# Nanobody design against a Prevotellaceae helix-turn-helix regulator

The surface covered by this nanobody is built from helices and short connecting loops of a helix-turn-helix transcriptional regulator from Prevotellaceae. It carries leucines, a phenylalanine and threonines, interspersed with charged side chains.

The target sequence, possibly one domain of the protein, is: MSDEDWKELADTVEKTIPNFIPRLKNKLNDKDYQICLLIRLGFTTSLIARLLGLSDAAISKSRKTMLKKLCGKIGKPKDFDKYVLQIQ

The starting nanobody is: QVQLQESGGGLVQAGDSLRLSCAASGRTSGILIMGWFRQAPGKEREFVAGILTPGGITHYADFVKGRFTISRDNVKNTVYLQMNSLKPEDTAVYYCAAKVNPNGGFTSAEDAYWGQGTQVTVSS

This is the structural model for those sequences.
């Protein structure tokens, strides 16, 4: 995806999910924020890895790290997915 | 609002192909996701394929297994579902969906606009 595609996606999500940006954007680097956008859209971790040019392991590690950083919890990568999917 | 009009359904034999179309009209500039769901008699409506408006990235249900391809014409605000190697179990009403609100992602029907559906019948 181009930088303009990412901007259009982020802008649309920001308009339609008003709590998504305040919880995440200023707390995450660009890569991690992109992971969160794609999780919110229901992409599989394998497709996310391919879209971002990352390994499956790197995606799993990022999800666990973000779970601890944002939610204060130690858990599985899919526990982070549940958190992201509940943001309204 | 958003209005969706499906076309291209019909009766075909197993192994045949069909191409479904869905034209979007009305307030289309905010559409984030377009996609197809299907509902067979006595079954729940299920996700088939979706396309993300930014970047044209696609997502498919596992049962598609490469047989179907979703594509979009941004100028016409139309999405297509090319269905190849059709099987009797593909018999269903196919619904076009458009999402302005991405809640639940590709596979959720939450807050979707819907077309009226187009019947696809695959005989053996």
């Amino acid at each position: 995806m181009s930088d303009e595609d990412w901007k259009e996606l982020a802008d649309t999500v920001e308009k339609t999910i008003p709590n998504f940006i305040p919880r995440l954007k200023n707390k995450l680097n660009d890569k991690d924020y992109q992971i969160c956008l794609l999780i919110r859209l229901g992409f599989t971790t394998s497709l996310i890895a391919r879209l971002l040019g990352l390994s499956d392991a790197a995606i799993s590690k990022s999800r666990k790290t973000m779970l601890k950083k944002l939610c204060g919890k130690i858990g599985k990568p899919k526990d982070f997915d549940k958190y992201v999917l509940q943001i309204q | 609002q958003v209005q969706l009009q499906e076309s291209g359904g019909g009766l075909v034999q197993a192994g045949d192909s069909l191409r479904l179309s869905c034209a979007a009209s009305g307030r289309t500039s905010g559409i984030l996701i377009m996609g197809w769901f299907r509902q067979a008699p006595g079954k729940e409506r299920e996700f088939v394929a979706g396309i993300l408006t930014p970047g044209g990235i696609t997502h498919y249900a596992d049962f598609v297994k490469g047989r179907f391809t979703i594509s979009r014409d941004n100028v016409k605000n139309t999405v297509y579902l090319q269905m190849n190697s059709l099987k009797p179990e593909d018999t269903a009403v196919y619904y076009c969906a458009a999402k302005v609100n991405p809640n639940g992602g590709f596979t959720s029907a939450e807050d979707a606009y819907w077309g009226q559906g187009t019947q696809v019948t695959v005989s053996s």

All structures and outcomes are computed rather than measured, with each edit's effect inferred from a prediction of the interface. Numbering is sequential along each chain and follows no antibody scheme. Every variant edits the binder and is made from, and compared with, the best design so far.

## CDR1 and CDR2 at target Thr12 and Phe43

Leu32→Glu replaces a CDR1 side chain that rests against target Thr12. The modelled interface deteriorates, and the binder has no reliable placement. A carboxylate is probably costly to bury where a hydrocarbon sat.

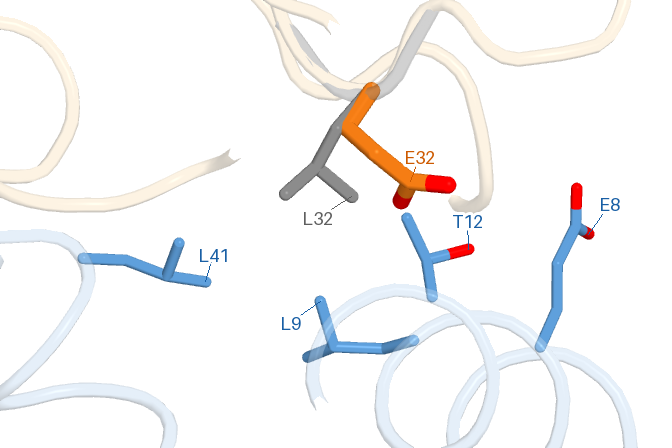
Leu32→Glu near target Leu9, Thr12 and Leu41, with the old side chain gray, the new one orange and target residues blue. Here and below, any dashes link polar atoms that lie close in one sampled model; the discussion ignores those that don't recur across predictions.

Ile57→Thr alters a CDR2 residue lying against target Met1, Phe43 and Leu51. The edit is expected to reduce affinity, and the docking becomes uncertain. Smaller and more polar, threonine likely covers this greasy patch poorly.

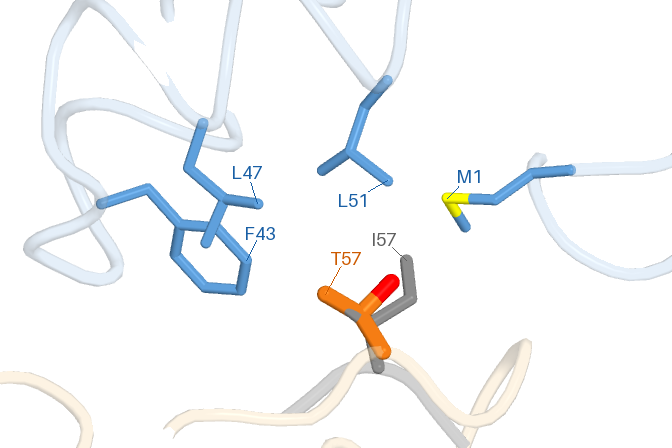
Ile57→Thr near target Met1, Phe43, Leu47 and Leu51.

Leu32→Met returns to the contact with target Thr12. The modelled interface improves, and methionine is carried forward. Its partner is still Thr12, so the contacts do not explain the gain, although a flexible, unbranched hydrophobic chain may fit more comfortably.

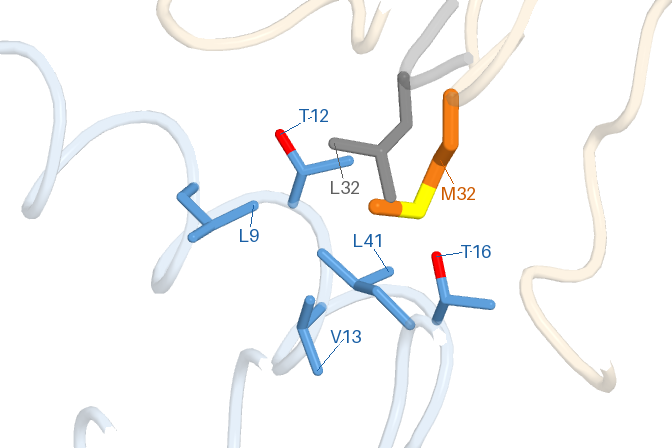
Leu32→Met near target Thr12, Val13 and Thr16.

## The loops facing target Arg40 and Glu8

Asn103→Gly removes a CDR3 side chain that hydrogen-bonds to target Arg40. Predicted affinity falls. Glycine makes no persistent target contact, suggesting that this position needs a side chain able to reach the surface.

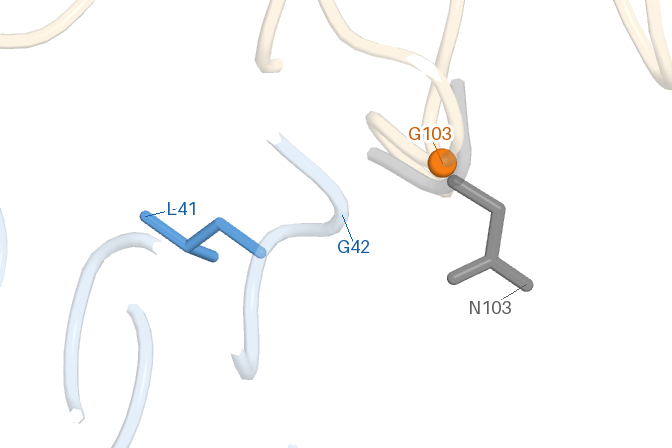
Asn103→Gly near target Leu41 and Gly42.

Asn103→Arg exchanges the same hydrogen-bonding amide for a long, positive side chain. This is expected to enhance affinity, and the variant becomes the best design so far. Arg103 lies along target Arg40 and Leu85 and hydrogen-bonds to the Leu85 backbone. Binder Met32 also gains target Val13 and Thr16, and binder Pro54 gains target Thr12. These contacts apparently outweigh the repulsion between the two arginines.

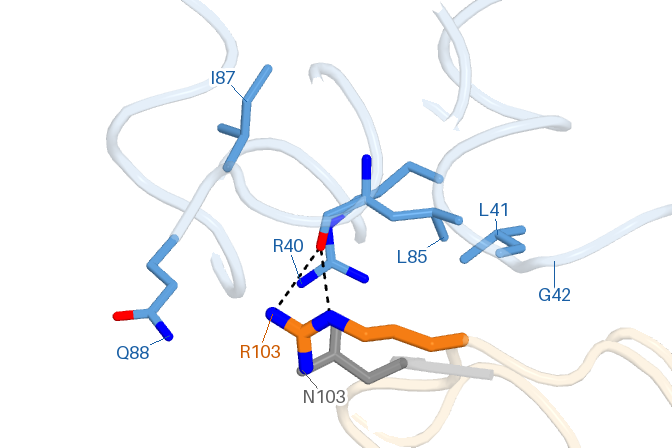
Asn103→Arg near target Arg40, Leu41 and Leu85.

Gly55→Tyr adds an aromatic ring in CDR2, where the glycine backbone hydrogen-bonds to target Glu8. The modelled interface deteriorates sharply, leaving no dependable binding arrangement. The loop may lack room for a side chain or need backbone angles that favor glycine.

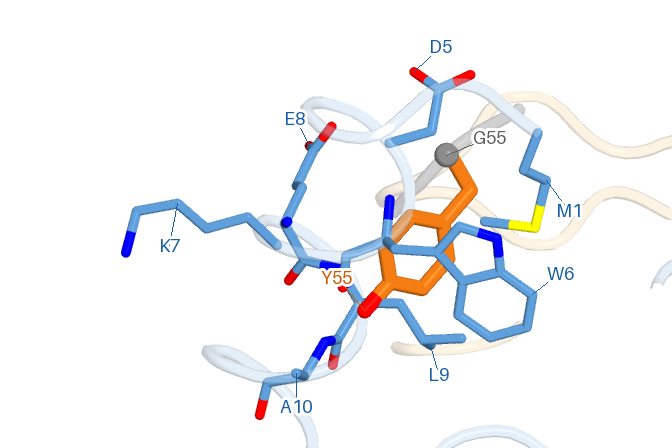
Gly55→Tyr near target Asp5, Glu8 and Leu9.

Arg103→Gln neutralizes the binder residue that contacts target Arg40 and Leu85. A reduction in affinity is expected. Glutamine only grazes target Arg40 and Leu41, binder Asn101 and Pro102 lose their hydrogen bonds to Arg40, and binder Met32 leaves target Thr16. Reaching Leu85 seems to matter more than relieving the like-charge pairing.

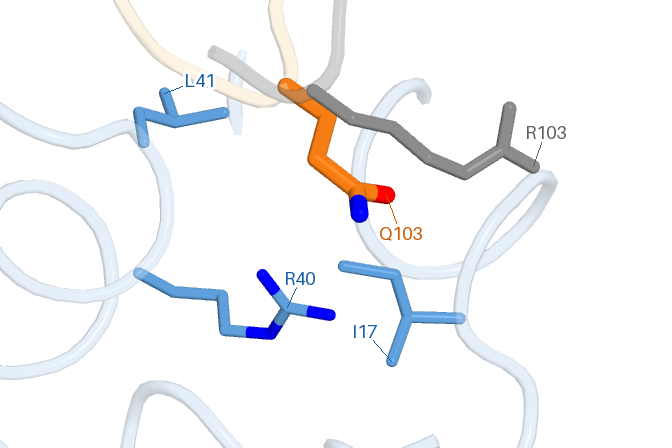
Arg103→Gln near target Ile17, Arg40 and Leu41.

Asn101→Lys replaces a CDR3 amide hydrogen-bonded to target Arg40. Predicted affinity drops steeply, and the binder cannot be placed with confidence. Lysine cannot accept a hydrogen bond from arginine through its charged tip, and probably adds repulsion.

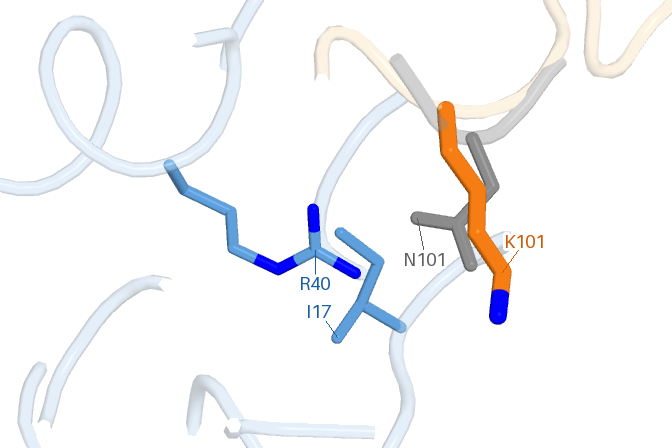
Asn101→Lys near target Ile17 and Arg40.

Asn101→Thr offers target Arg40 a hydroxyl in place of that amide. Here the modelled interface deteriorates markedly. Threonine holds no lasting contact, and the binder shifts, breaking the backbone hydrogen bonds from its Pro102 to target Arg40 and its Gly55 to target Glu8. Binder Met32 also loses target Thr16. Asparagine's reach and geometry seem to matter, beyond being neutral and polar.

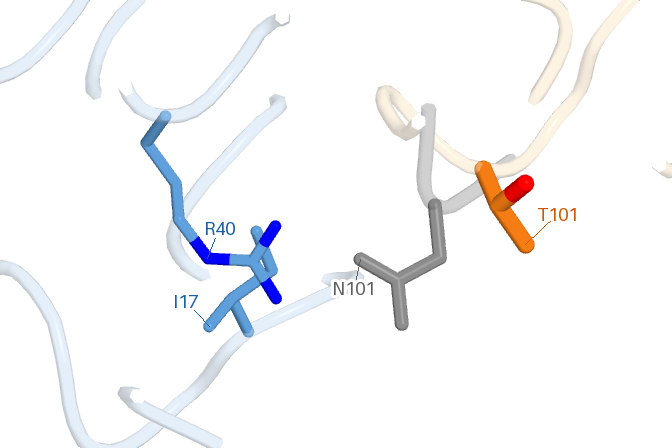
Asn101→Thr near target Ile17 and Arg40.

## The CDR1 and CDR2 side of the interface

Gly30→Ser adds a small side chain to a CDR1 residue that only brushes target Thr12 and Thr16. The edit is expected to reduce affinity greatly. Serine finds no stable partner and the binder moves, drawing its Met32 away from target Val13 and Thr16, and its Pro54 from target Thr12. Glycine's role is probably to shape the loop.

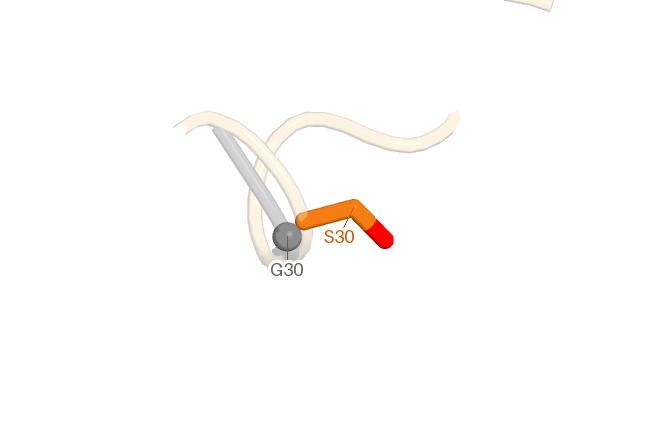
Close-up of Gly30→Ser, with no target residue near enough to be drawn.

Gly55→Asn tests a smaller, polar side chain at the backbone contact with target Glu8. The modelled interface deteriorates severely, with no convincing placement. Asparagine often substitutes for glycine in turns, so this result, together with tyrosine's, suggests little tolerance for a side chain here.

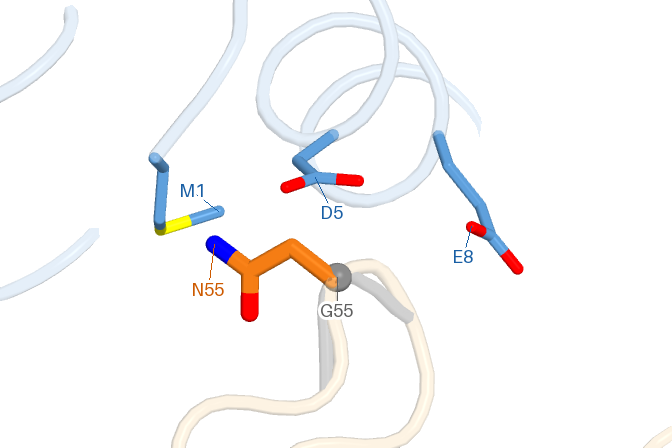
Gly55→Asn near target Met1, Asp5 and Glu8.

Ile57→Phe enlarges a residue that now touches target Met1 and Leu51. The modelled interface improves, and phenylalanine joins Met32 and Arg103 in the best design so far. The ring settles against target Phe43, Leu47, Arg50 and Leu51. Nearby, binder Leu52 picks up target Met1, binder His59 meets target Leu47, and the binder Thr58 backbone hydrogen-bonds to target Arg50. Fuller hydrophobic coverage likely compensates for losing the contacts of binder Pro54 with target Thr12 and binder Gly55 with target Glu8.

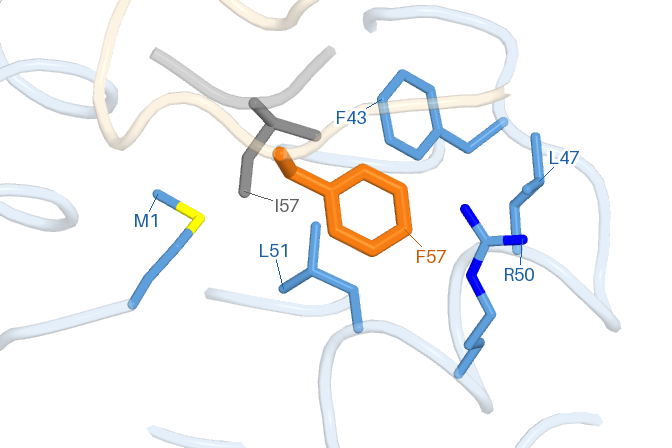
Ile57→Phe near target Phe43, Leu47, Arg50 and Leu51.

Ile33→Phe makes the same substitution in CDR1, where isoleucine is only in marginal contact with target Phe43. A large loss of affinity is expected, and the docking is unresolved. So slight a contact explains little, but the ring may crowd the binder's own loops.

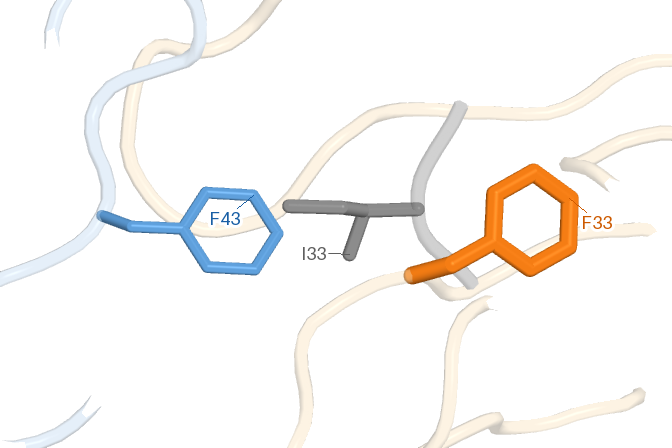
Ile33→Phe near target Phe43.

Pro54→Glu changes a CDR2 residue seated on target Glu8 and Leu9. The modelled interface deteriorates substantially, and no trustworthy arrangement emerges. The edit removes a rigid, nonpolar ring and brings negative charge near target Asp5 and Glu8, either of which could be responsible.

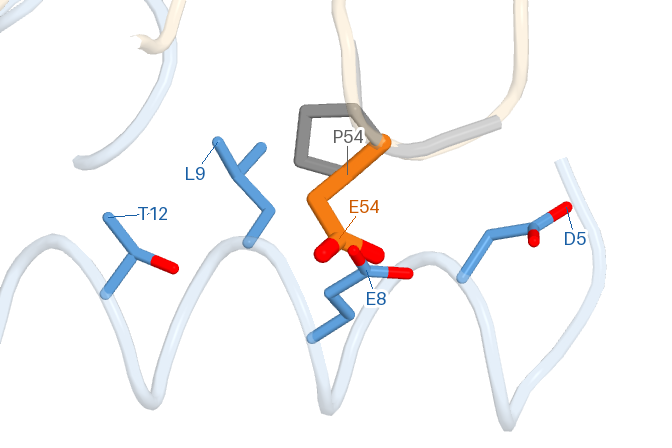
Pro54→Glu near target Asp5, Glu8, Leu9 and Thr12.

## CDR3 along target Arg40 and Leu41

Pro102→Asp replaces a residue that leans on target Leu41 and hydrogen-bonds through its backbone to target Arg40. Predicted affinity falls sharply, and the binder's position becomes unreliable. Although aspartate could in principle pair with Arg40, proline's nonpolar surface and backbone constraint appear more valuable.

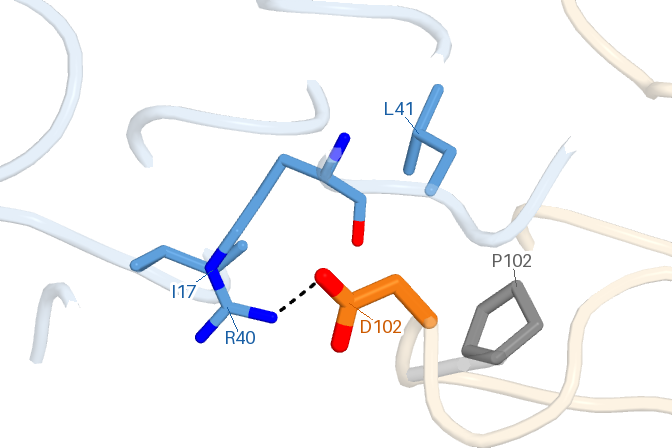
Pro102→Asp near target Ile17, Arg40 and Leu41.

Arg103→Val puts a short, branched side chain in place of the one spanning target Arg40 and Leu85. This is expected to reduce affinity considerably. Valine merely skims target Ile17, Arg40 and Leu41. The binder Gly55 backbone gains a hydrogen bond to target Asp5, but binder Pro102 loses its bond to Arg40 and binder Leu52 leaves target Phe43. Valine presumably lacks both the length and the polar tip to engage Leu85.

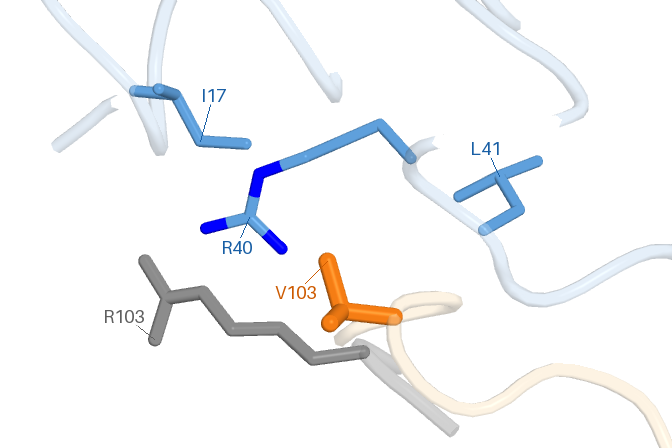
Arg103→Val near target Ile17, Arg40 and Leu41.

Asn101→Ser shortens the side chain that hydrogen-bonds to target Arg40. The modelled interface deteriorates greatly. Serine keeps no regular target contact, binder Pro102 loses its bond to Arg40, and binder Arg103 gives up both its packing on Arg40 and its bond to target Leu85. Asn101 thus appears to position the neighboring stretch of CDR3.

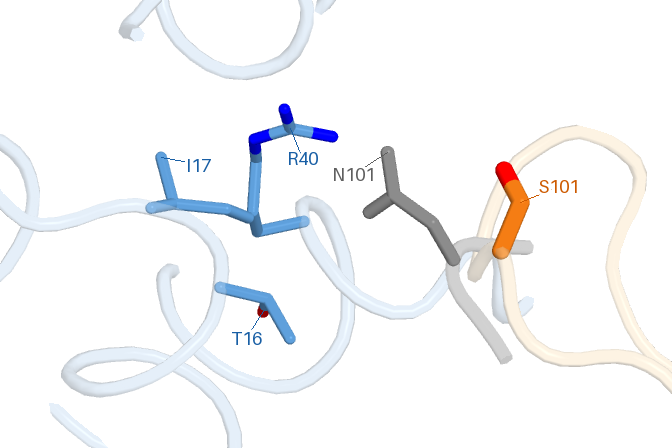
Asn101→Ser near target Thr16, Ile17 and Arg40.

## The interface as a whole

The best design overall carries Leu32→Met + Ile57→Phe + Asn103→Arg. Its interface is confidently modelled, and it is expected to bind far better than the starting nanobody.

Its sequence is: QVQLQESGGGLVQAGDSLRLSCAASGRTSGIMIMGWFRQAPGKEREFVAGILTPGGFTHYADFVKGRFTISRDNVKNTVYLQMNSLKPEDTAVYYCAAKVNPRGGFTSAEDAYWGQGTQVTVSS

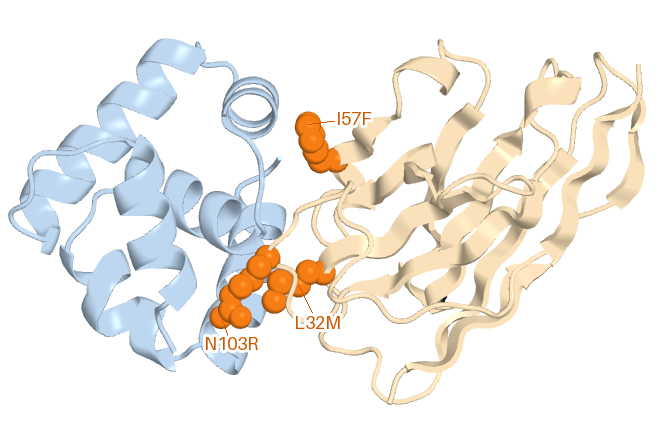
The final complex, with the target pale blue, the binder pale orange and the side chains that differ from the start as orange spheres.

The predictions favor hydrophobic cover on two parts of this target. At binder position 32, flexible methionine suits target Thr12, Val13 and Leu41. At position 57, a large aromatic ring suits target Phe43, Leu47, Arg50 and Leu51, with binder Leu52, His59 and Phe106 covering the surrounding surface.

Around target Arg40, they favor a specific CDR3 arrangement: the amide of Asn101 for hydrogen bonding, Pro102 against target Leu41, and a long arginine at 103 reaching the target Leu85 backbone. The binder Gly105 backbone also hydrogen-bonds to that of target Leu41.

They also favor keeping binder Gly30, Ile33, Pro54 and Gly55, which probably maintain loop shape and fit. The edits to avoid are acidic residues at 32, 54 or 102, side chains on those glycines, extra bulk at 33, a small polar residue at 57, shorter side chains at 103, and lysine, threonine or serine in place of Asn101.